Mutations in a nanobody modelled against an LTXXQ motif family protein

The nanobody covers a mostly helical surface of an LTXXQ motif family protein from Aquaspirillaceae, spanning two helical segments and the short loops beside them. All structures here are modelled, and every effect on binding should be read as a prediction drawn from them.

Target sequence, possibly one domain of the protein: MHGRMMGHMHAAMDPAKVDARLDKLKSALKLSNGQQAGWQRYADFVREQAKQHREQFDKMREQTPPTRAPERMERMSEHMQLRMKSMEAMKDETRRFYDTLTDTQKTAFDQAMPQPRHGKR

Starting nanobody sequence: QVQLQESGGGLVQAGGSLRLSCAASGTIFRNKDRGWYRQAPGKEREFVATITYDGRAFYADSVKGRFTISRDNAKNTVYLQMNSLKPEDTAVYYCAVLYYTEGGSVYWGQGTQVTVSS

Predicted structure:
């Protein structure tokens, strides 16, 4: 694994790939007219979070790595804290949009999201 | 009871501008997202723009860069500045209050006609 493959998560935040994932989700949800405003807010938030994550990742990669192990761990901890703050914001915006969905649409949303374990049950 | 009154519609040449207003009467809507939808003849009503209670704006792709939504919470009023108008922008424009309930409940105004001639 070399430095360009460290960008694997970075490539997943690529605008075209983010847009493709959003288009697939939107197609699966079959939203009503009244749900379109909530969708646009959600989708734009997802795009903005991906852009910010990409920019933060690029900034971290541009910095000279600390030579001492404790300093490298401190920098990684700071990165993880930024990611946690981003996940909290994503959780809140996701819940806001999700609550506008019908039961059928919620099922489609859940199926479109990554699951932590496959095949159980 | 909430009432929404749109104004500012009319006839305009392509490339021109219009500013729509939507005054709300009744209970203060400072904590509600507001928006604009439009409906062309024979088509479904479509989303145009929304603005959150704290001022963040979101737009349909077809109007990004041309339209600007804003709000004045003291007046319970939202605005839609429409620039670089095109004939395809011709529609009845509806002010909306967004409640984010299941199924996407929206409280609509009566609408104002915008006609863009070539």
């Amino acid at each position: 694994m070399h430095g360009r493959m460290m960008g694997h998560m970075h490539a997943a935040m690529d605008p075209a790939k983010v847009d493709a994932r959003l288009d697939k989700l939107k197609s699966a949800l079959k939203l009503s007219n009244g749900q379109q405003a909530g969708w646009q807010r959600y989708a734009d938030f997802v795009r903005e979070q991906a852009k910010q994550h990409r920019e933060q990742f690029d900034k971290m990669r541009e910095q000279t790595p600390p030579t001492r192990a404790p300093e490298r761990m401190e920098r990684m901890s700071e990165h993880m804290q930024l990611r946690m703050k981003s996940m909290e914001a994503m959780k809140d915006e996701t819940r806001r949009f999700y609550d506008t969905l019908t039961d059928t649409q919620k099922t489609a949303f859940d199926q479109a999201m990554p699951q932590p374990r496959h095949g159980k049950r | 009871q909430v009432q929404l009154q749109e104004s500012g519609g009319g006839l305009v040449q392509a490339g021109g501008s219009l500013r729509l207003s939507c005054a709300a009467s009744g209970t203060i809507f400072r904590n509600k997202d507001r928006g604009w939808y439009r409906q062309a003849p024979g088509k479904e009503r479509e989303f145009v723009a929304t603005i959150t209670y704290d001022g963040r704006a979101f737009y349909a792709d077809s109007v990004k860069g041309r339209f600007t939504i804003s709000r004045d919470n003291a007046k319970n009023t939202v605005y839609l500045q429409m620039n670089s108008l095109k004939p395809e922008d011709t529609a009845v424009y509806y002010c909306a209050v967004l409640y984010y309930t299941e199924g996407g409940s929206v409280y609509w105004g009566q609408g104002t006609q915008v006609t863009v001639s070539s």

Numbering is sequential along each chain, with no antibody scheme applied. At the start, the binder's framework lies against target Asn33, Gln36, Ala37 and Gln40, its CDR2 loop meets Gln40, Arg41 and Asp44, and its CDR3 loop reaches Ser32, Gly34, Ala37, Thr100 and Thr102. All mutations are in the binder. Each candidate is compared with the parent sequence, the best design up to that point.

The first candidate carries p.Tyr100Phe and p.Gly104Ala in CDR3, and the modelled interface is essentially unchanged. Phenylalanine rests on target Thr100 as tyrosine does, suggesting that the hydroxyl adds little. The alanine methyl group turns a glancing contact with target Gly34 and Gln35 into packing, without evident benefit. Neither mutation is kept.

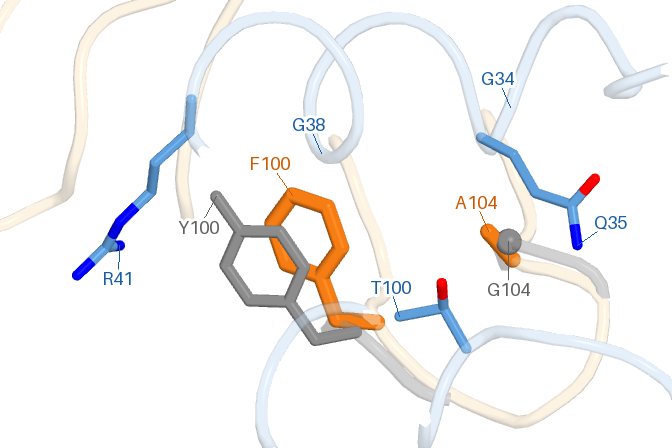
Binder p.Tyr100Phe and p.Gly104Ala near target Gly34, Gln35 and Thr100, with old side chains in gray, new ones in orange and target residues in blue. Dashes in these pictures mark polar contacts in a single prediction; the text counts only contacts that most of the models share.

With p.Phe58Arg and p.Tyr59Leu in CDR2, the modelled interface deteriorates sharply, and the pair is dropped. In the parent, Phe58 lies against target Arg41 and Asp44, while the backbone of Tyr59 hydrogen-bonds to Gln40. The candidate cannot be placed reliably. A new arginine beside target Arg41 may be repelled, although the leucine could also contribute.

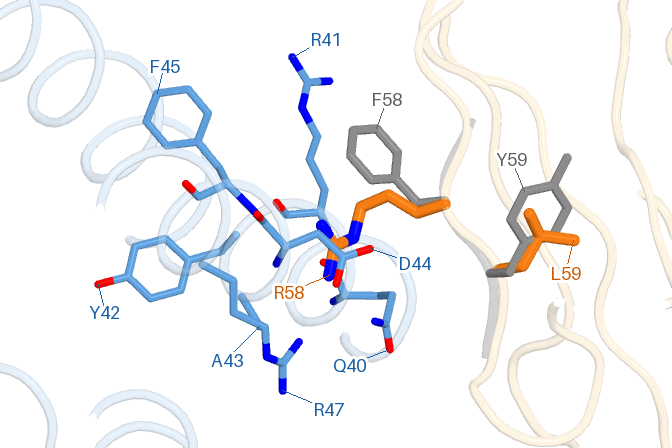
Binder p.Phe58Arg and p.Tyr59Leu overlaid on the parent's pose, near target Gln40, Arg41 and Asp44.

Combining p.Leu98Glu and p.Val106Ile in CDR3 gives a candidate far inferior by the score, and it is discarded. The original side chains cover target Ala37 and Gly34, respectively, and the new model has no dependable pose. These small residues offer a carboxylate no partner, and isoleucine may crowd the helix.

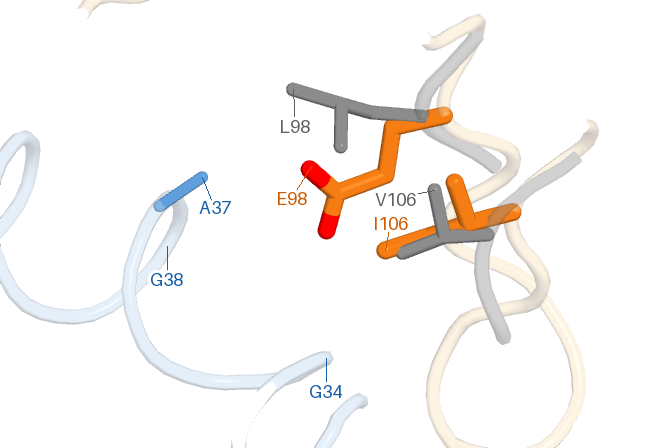
Binder p.Leu98Glu and p.Val106Ile superimposed on the parent's pose, beside target Gly34 and Ala37.

The CDR2 pair p.Phe58Ser and p.Tyr59Lys leaves the score about level. Serine gives up the ring's packing on target Arg41, but contacts Gln40 and hydrogen-bonds to Asp44. Lys59 only brushes Gln40 and Asp44, without the former backbone hydrogen bond. Elsewhere, binder Lys64 loses its salt bridge to target Asp44, binder Tyr100 gains contact with target Arg96, and binder Glu102 no longer sits close to target Asp103. Gains and losses seem to cancel, and the parent sequence stays.

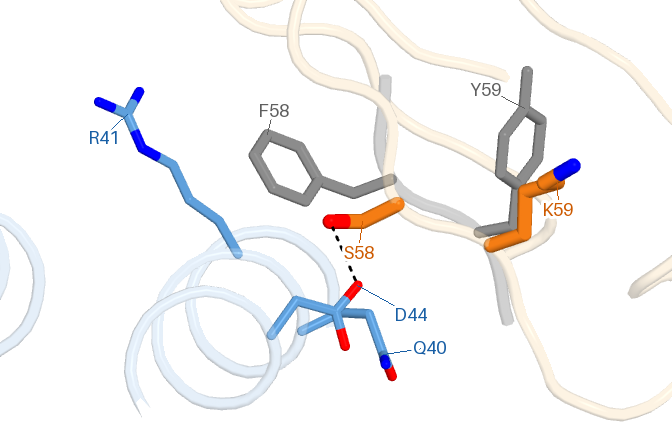
Binder p.Phe58Ser and p.Tyr59Lys with target Gln40, Arg41 and Asp44.

Under p.Val106Pro alone, the modelled interface deteriorates, so valine is retained. Valine sits on target Gly34, whereas the proline variant has an uncertain placement. Proline removes a backbone NH and restricts the chain, which may distort this end of CDR3.

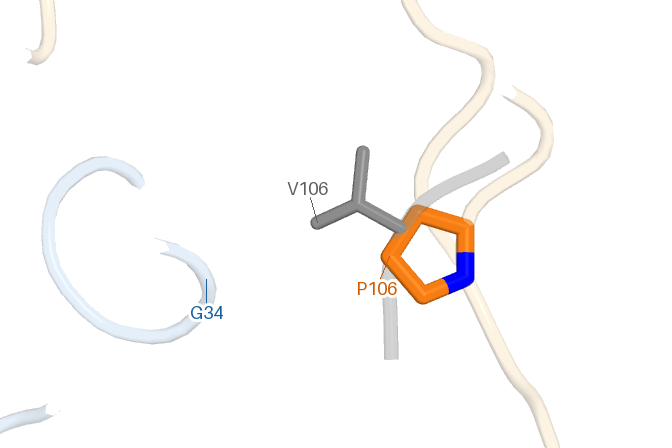
Binder p.Val106Pro laid onto the parent's pose, next to target Gly34.

With p.Glu102Pro in CDR3, the modelled interface improves, and this candidate becomes the parent sequence. Glutamate packs against target Thr102 but holds its negative charge near Asp103. Proline merely skims target Asp99 through Thr102. The gain plausibly comes from relieving that repulsion, or from stiffening the loop.

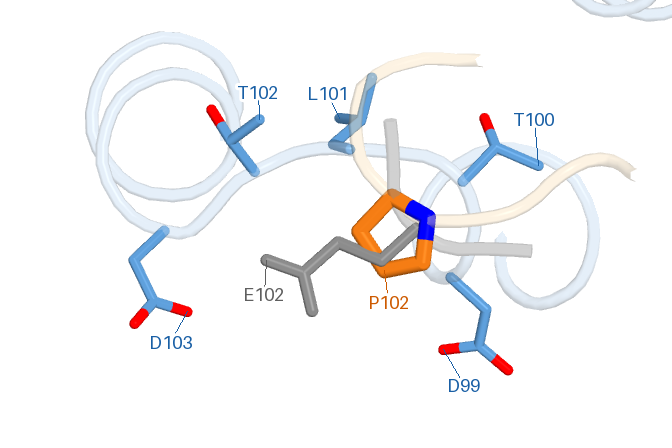
Binder p.Glu102Pro alongside target Asp99 through Asp103.

Introducing p.Asp33Thr in CDR1 with p.Phe58Asn in CDR2 makes the design far inferior by the score, and both are set aside. Binder Asp33, initially salt-bridged to target Arg41, has no stable contact in this parent, while Phe58 still lies on that arginine. No trustworthy pose emerges. Removing both a ring and a negative charge may leave Arg41 poorly accommodated.

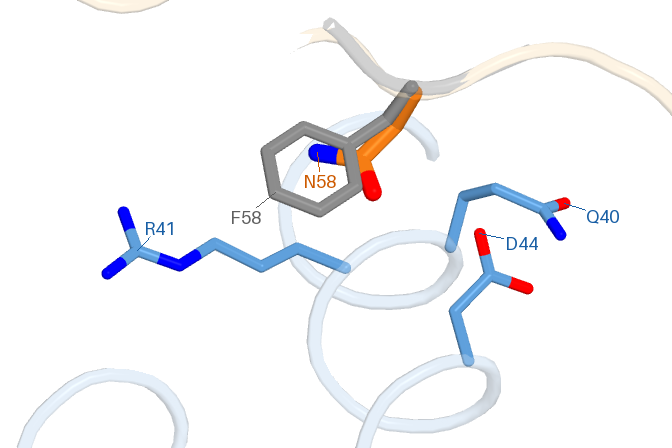
Binder p.Phe58Asn overlaid on the parent's pose, with target Gln40, Arg41 and Asp44.

For p.Leu98Glu with p.Pro102Arg in CDR3, the modelled interface deteriorates greatly, and the parent sequence stands. Arg102 replaces proline's light contacts with a salt bridge to target Asp103, but also approaches the positive Lys106. Glu98 presses on target Ala37, which leucine only grazes. Binder Asp33 regains its salt bridge to target Arg41, while binder Tyr37 loses its hydrogen bond and packing with target Asn33. A charge against alanine and the lost framework contacts may outweigh the added salt bridges.

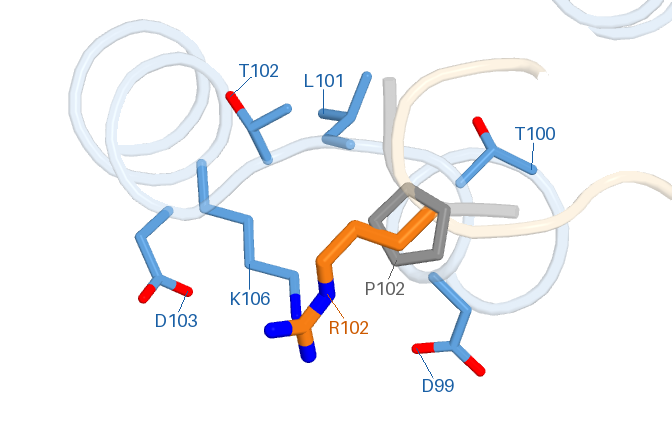
Binder p.Pro102Arg near target Thr102, Asp103 and Lys106.

The CDR3 mutations p.Tyr100His and p.Thr101Ile yield a candidate superior by the score, and both enter the parent sequence. Histidine touches target Thr100 more lightly than tyrosine, and isoleucine, like the threonine it replaces, makes only marginal contact there. The contacts do not explain the gain, and neither mutation can be credited alone.

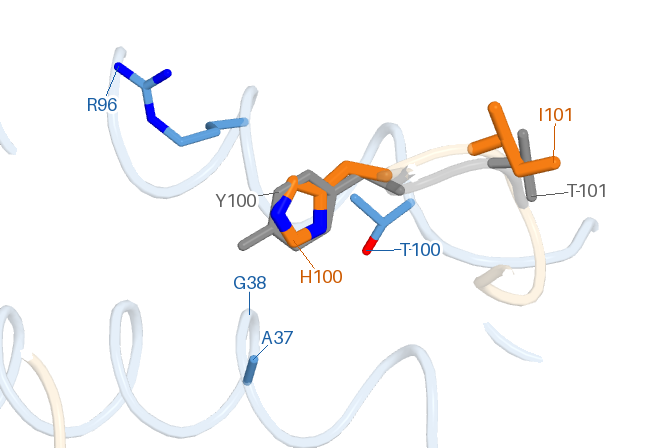
Binder p.Tyr100His and p.Thr101Ile with target Ala37, Gly38, Arg96 and Thr100.

When p.Arg56Tyr accompanies p.Phe58Asn in CDR2, the modelled interface deteriorates severely, and neither is adopted. Arg56 sits near target Arg41, so removing its charge might seem helpful, but the candidate also loses the ring that covers Arg41 and Asp44. Its pose is unreliable, as with the earlier Asn58 candidate, which casts suspicion on the asparagine.

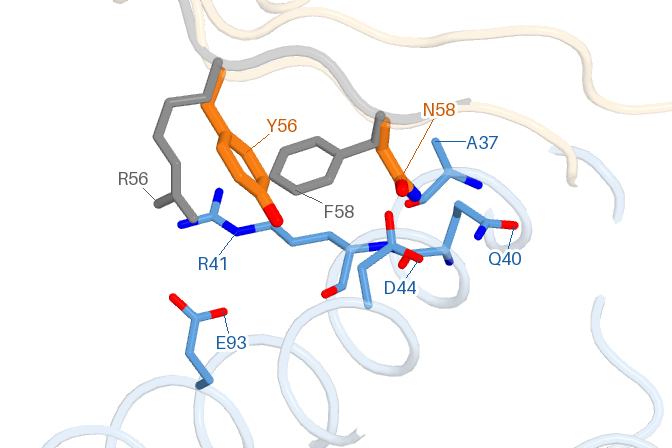
Binder p.Arg56Tyr and p.Phe58Asn superimposed on the parent's pose, near target Arg41, Asp44 and Glu93.

By itself, p.Phe58Leu is far inferior by the score, and phenylalanine remains. The parent's packing on target Arg41 and Asp44 gives way to an ill-defined pose. Hydrophobicity alone appears insufficient, perhaps because a flat ring lies against arginine better than a branched chain does.

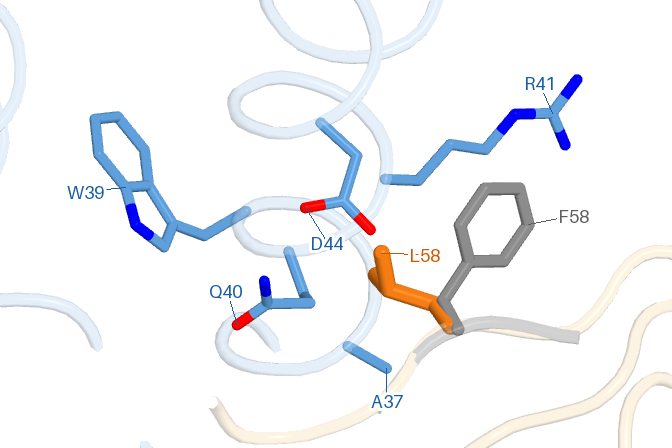
Binder p.Phe58Leu laid onto the parent's pose, beside target Gln40, Arg41 and Asp44.

With p.Tyr53Val in CDR2 and p.Leu98Ile in CDR3, the modelled interface improves, and both are carried forward. Neither residue at position 53 engages the target consistently. Isoleucine keeps leucine's faint contact with target Ala37 and also reaches Gly34. Its shape may suit this shallow surface, but an indirect effect of Val53 is equally possible.

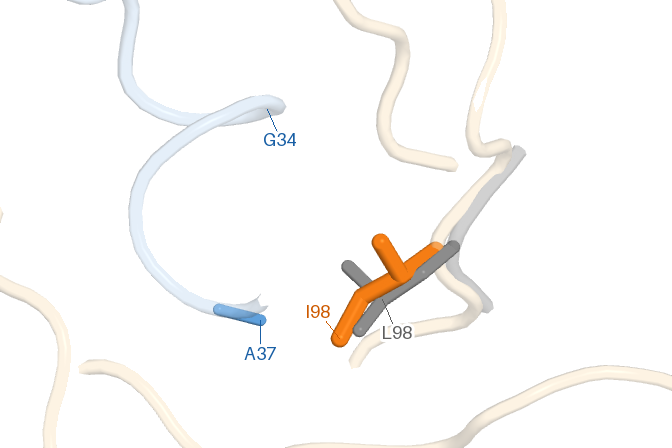
Binder p.Leu98Ile with target Gly34 and Ala37.

The CDR3 mutation p.Val106His causes the modelled interface to deteriorate steeply and is rejected. Valine lightly touches target Asn33 and Gly34, while the histidine variant finds no convincing placement. A larger, polar ring may fit poorly so near the helix backbone.

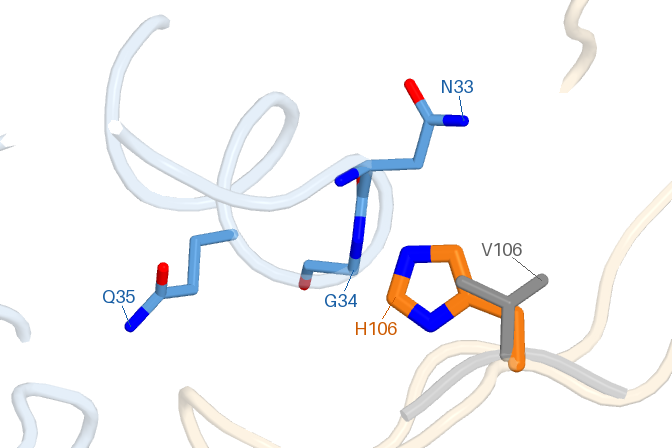
Binder p.Val106His overlaid on the parent's pose, near target Asn33, Gly34 and Gln35.

A candidate bearing p.Gly103Leu in CDR3 proves far inferior by the score, so glycine stays. The glycine backbone hydrogen-bonds to target Ser32 and to the backbone of Thr100. Leucine keeps the Ser32 bond and adds packing on target Thr102, but loses the Thr100 bond. A side chain probably prevents the close approach or backbone shape that this bond requires.

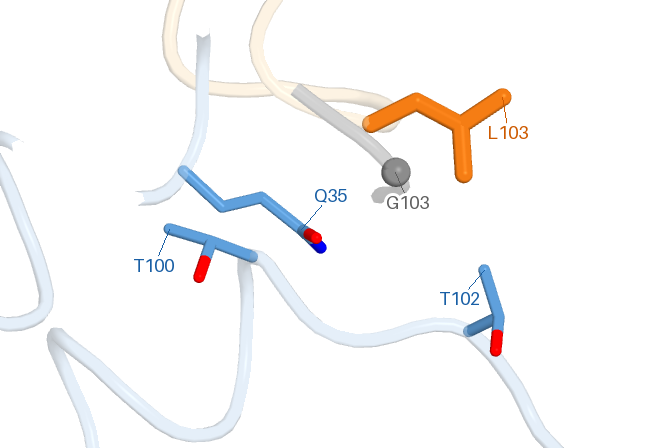
Binder p.Gly103Leu with target Gln35, Thr100 and Thr102.

Pairing p.Arg56Trp in CDR2 with p.Pro102Leu in CDR3 makes the modelled interface deteriorate markedly, and the pair is not kept. The parent has Arg56 near target Arg41 and Pro102 skirting target Asp99 through Thr102, but the candidate's position is unresolved. Either tryptophan's bulk or the loss of proline's rigidity could be responsible.

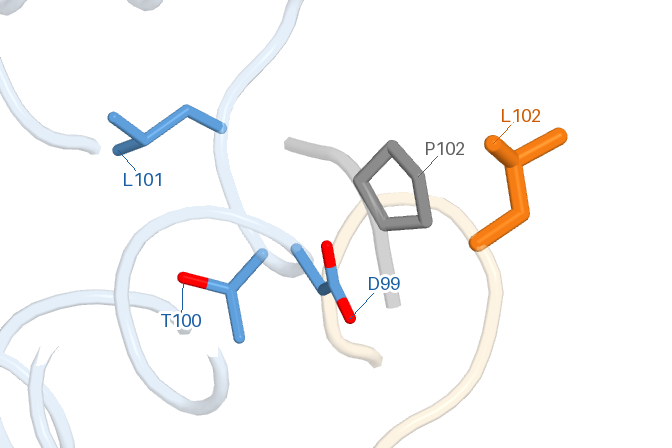
Binder p.Pro102Leu superimposed on the parent's pose, beside target Asp99, Thr100 and Leu101.

With p.Thr52Gln in CDR2 and p.Gly103His in CDR3, the design is far inferior by the score and is discarded. In the parent, Thr52 just reaches target Arg41, and Gly103 bonds to Ser32 and Thr100. No credible pose is obtained. The result agrees with a need for glycine, though glutamine may share the blame.

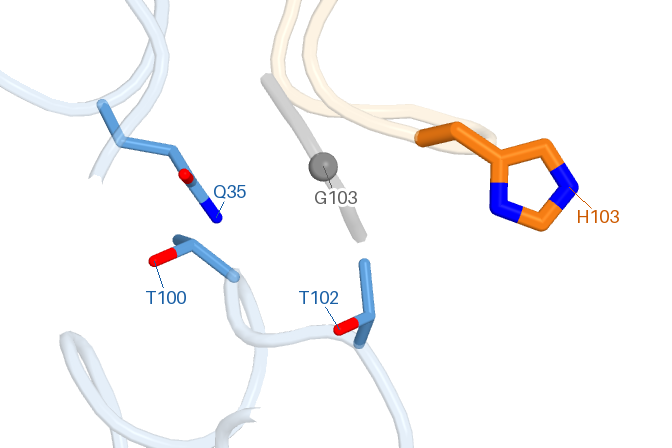
Binder p.Gly103His laid onto the parent's pose, near target Gln35, Thr100 and Thr102.

For p.Phe58Tyr in CDR2 with p.His100Tyr in CDR3, the modelled interface deteriorates substantially, and the parent sequence is retained. Tyr58 extends the ring's packing from target Arg41 to Asp44, and Tyr100 packs against target Arg96 and Thr100, where histidine only brushes Gly38 and Thr100. Binder Asp33 bridges to target Arg41 and binder Val106 settles on Gly34, but binder Trp108 leaves target Asn33. Apart from that loss, the contacts offer little explanation.

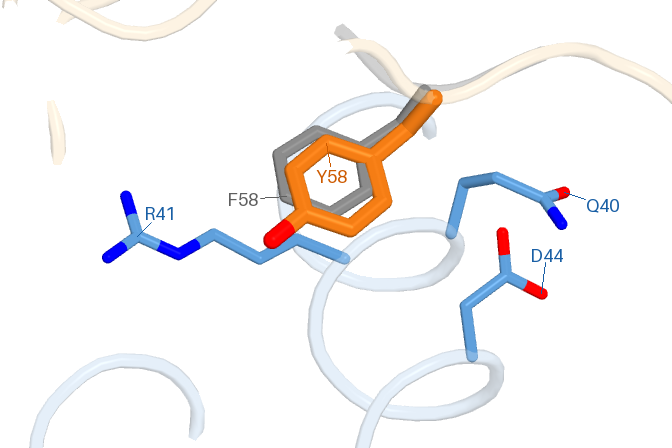
Binder p.Phe58Tyr with target Gln40, Arg41 and Asp44.

The best design carries p.Tyr53Val, p.Leu98Ile, p.Tyr100His, p.Thr101Ile and p.Glu102Pro. It is far superior to the starting nanobody by the score, and its interface is predicted with confidence.

Final nanobody sequence: QVQLQESGGGLVQAGGSLRLSCAASGTIFRNKDRGWYRQAPGKEREFVATITVDGRAFYADSVKGRFTISRDNAKNTVYLQMNSLKPEDTAVYYCAVIYHIPGGSVYWGQGTQVTVSS

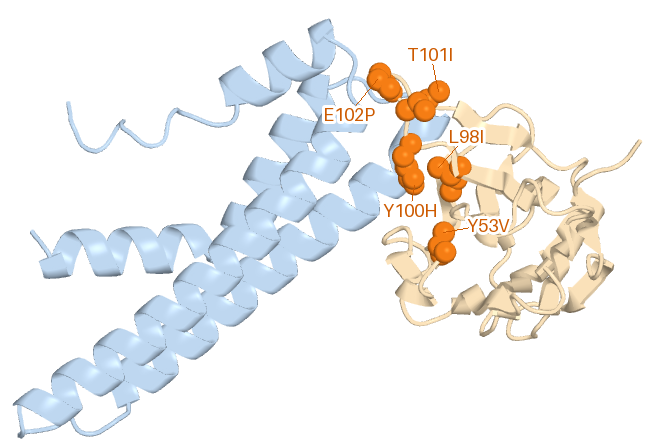
The final complex, with the target in pale blue, the binder in pale orange and side chains that differ from the start as orange spheres.

The predictions favor a binder that keeps its framework against the target helix beginning at Asn33. Binder Tyr37 and Trp108 pack on Asn33, with Tyr37 also bonding to its backbone, Phe47 covers Gln36, Ala37 and Gln40, and Lys64 pairs with Asp44. These framework positions are never mutated, so their importance is inferred from contacts. In CDR2, Thr50 rests on target Ala37, the Tyr59 backbone bonds to Gln40, and phenylalanine is favored at 58 against Arg41, although serine is tolerated together with Lys59.

In CDR3, the models favor glycine at 103 for backbone bonds to target Ser32 and Thr100, proline over glutamate at 102 near target Asp103, and compact nonpolar side chains, Ile98 and Val106, over Gly34 and Ala37. His100, Ile101 and the CDR2 residue Val53 are supported only as parts of pairs. The predictions disfavor bulk at 103, proline or histidine at 106, leucine at 58 and, on evidence from pairs alone, glutamate at 98 and asparagine or arginine at 58. Added salt bridges or packing bring no predicted benefit in candidates that also lose contact with target Asn33 or the backbone bond to Thr100.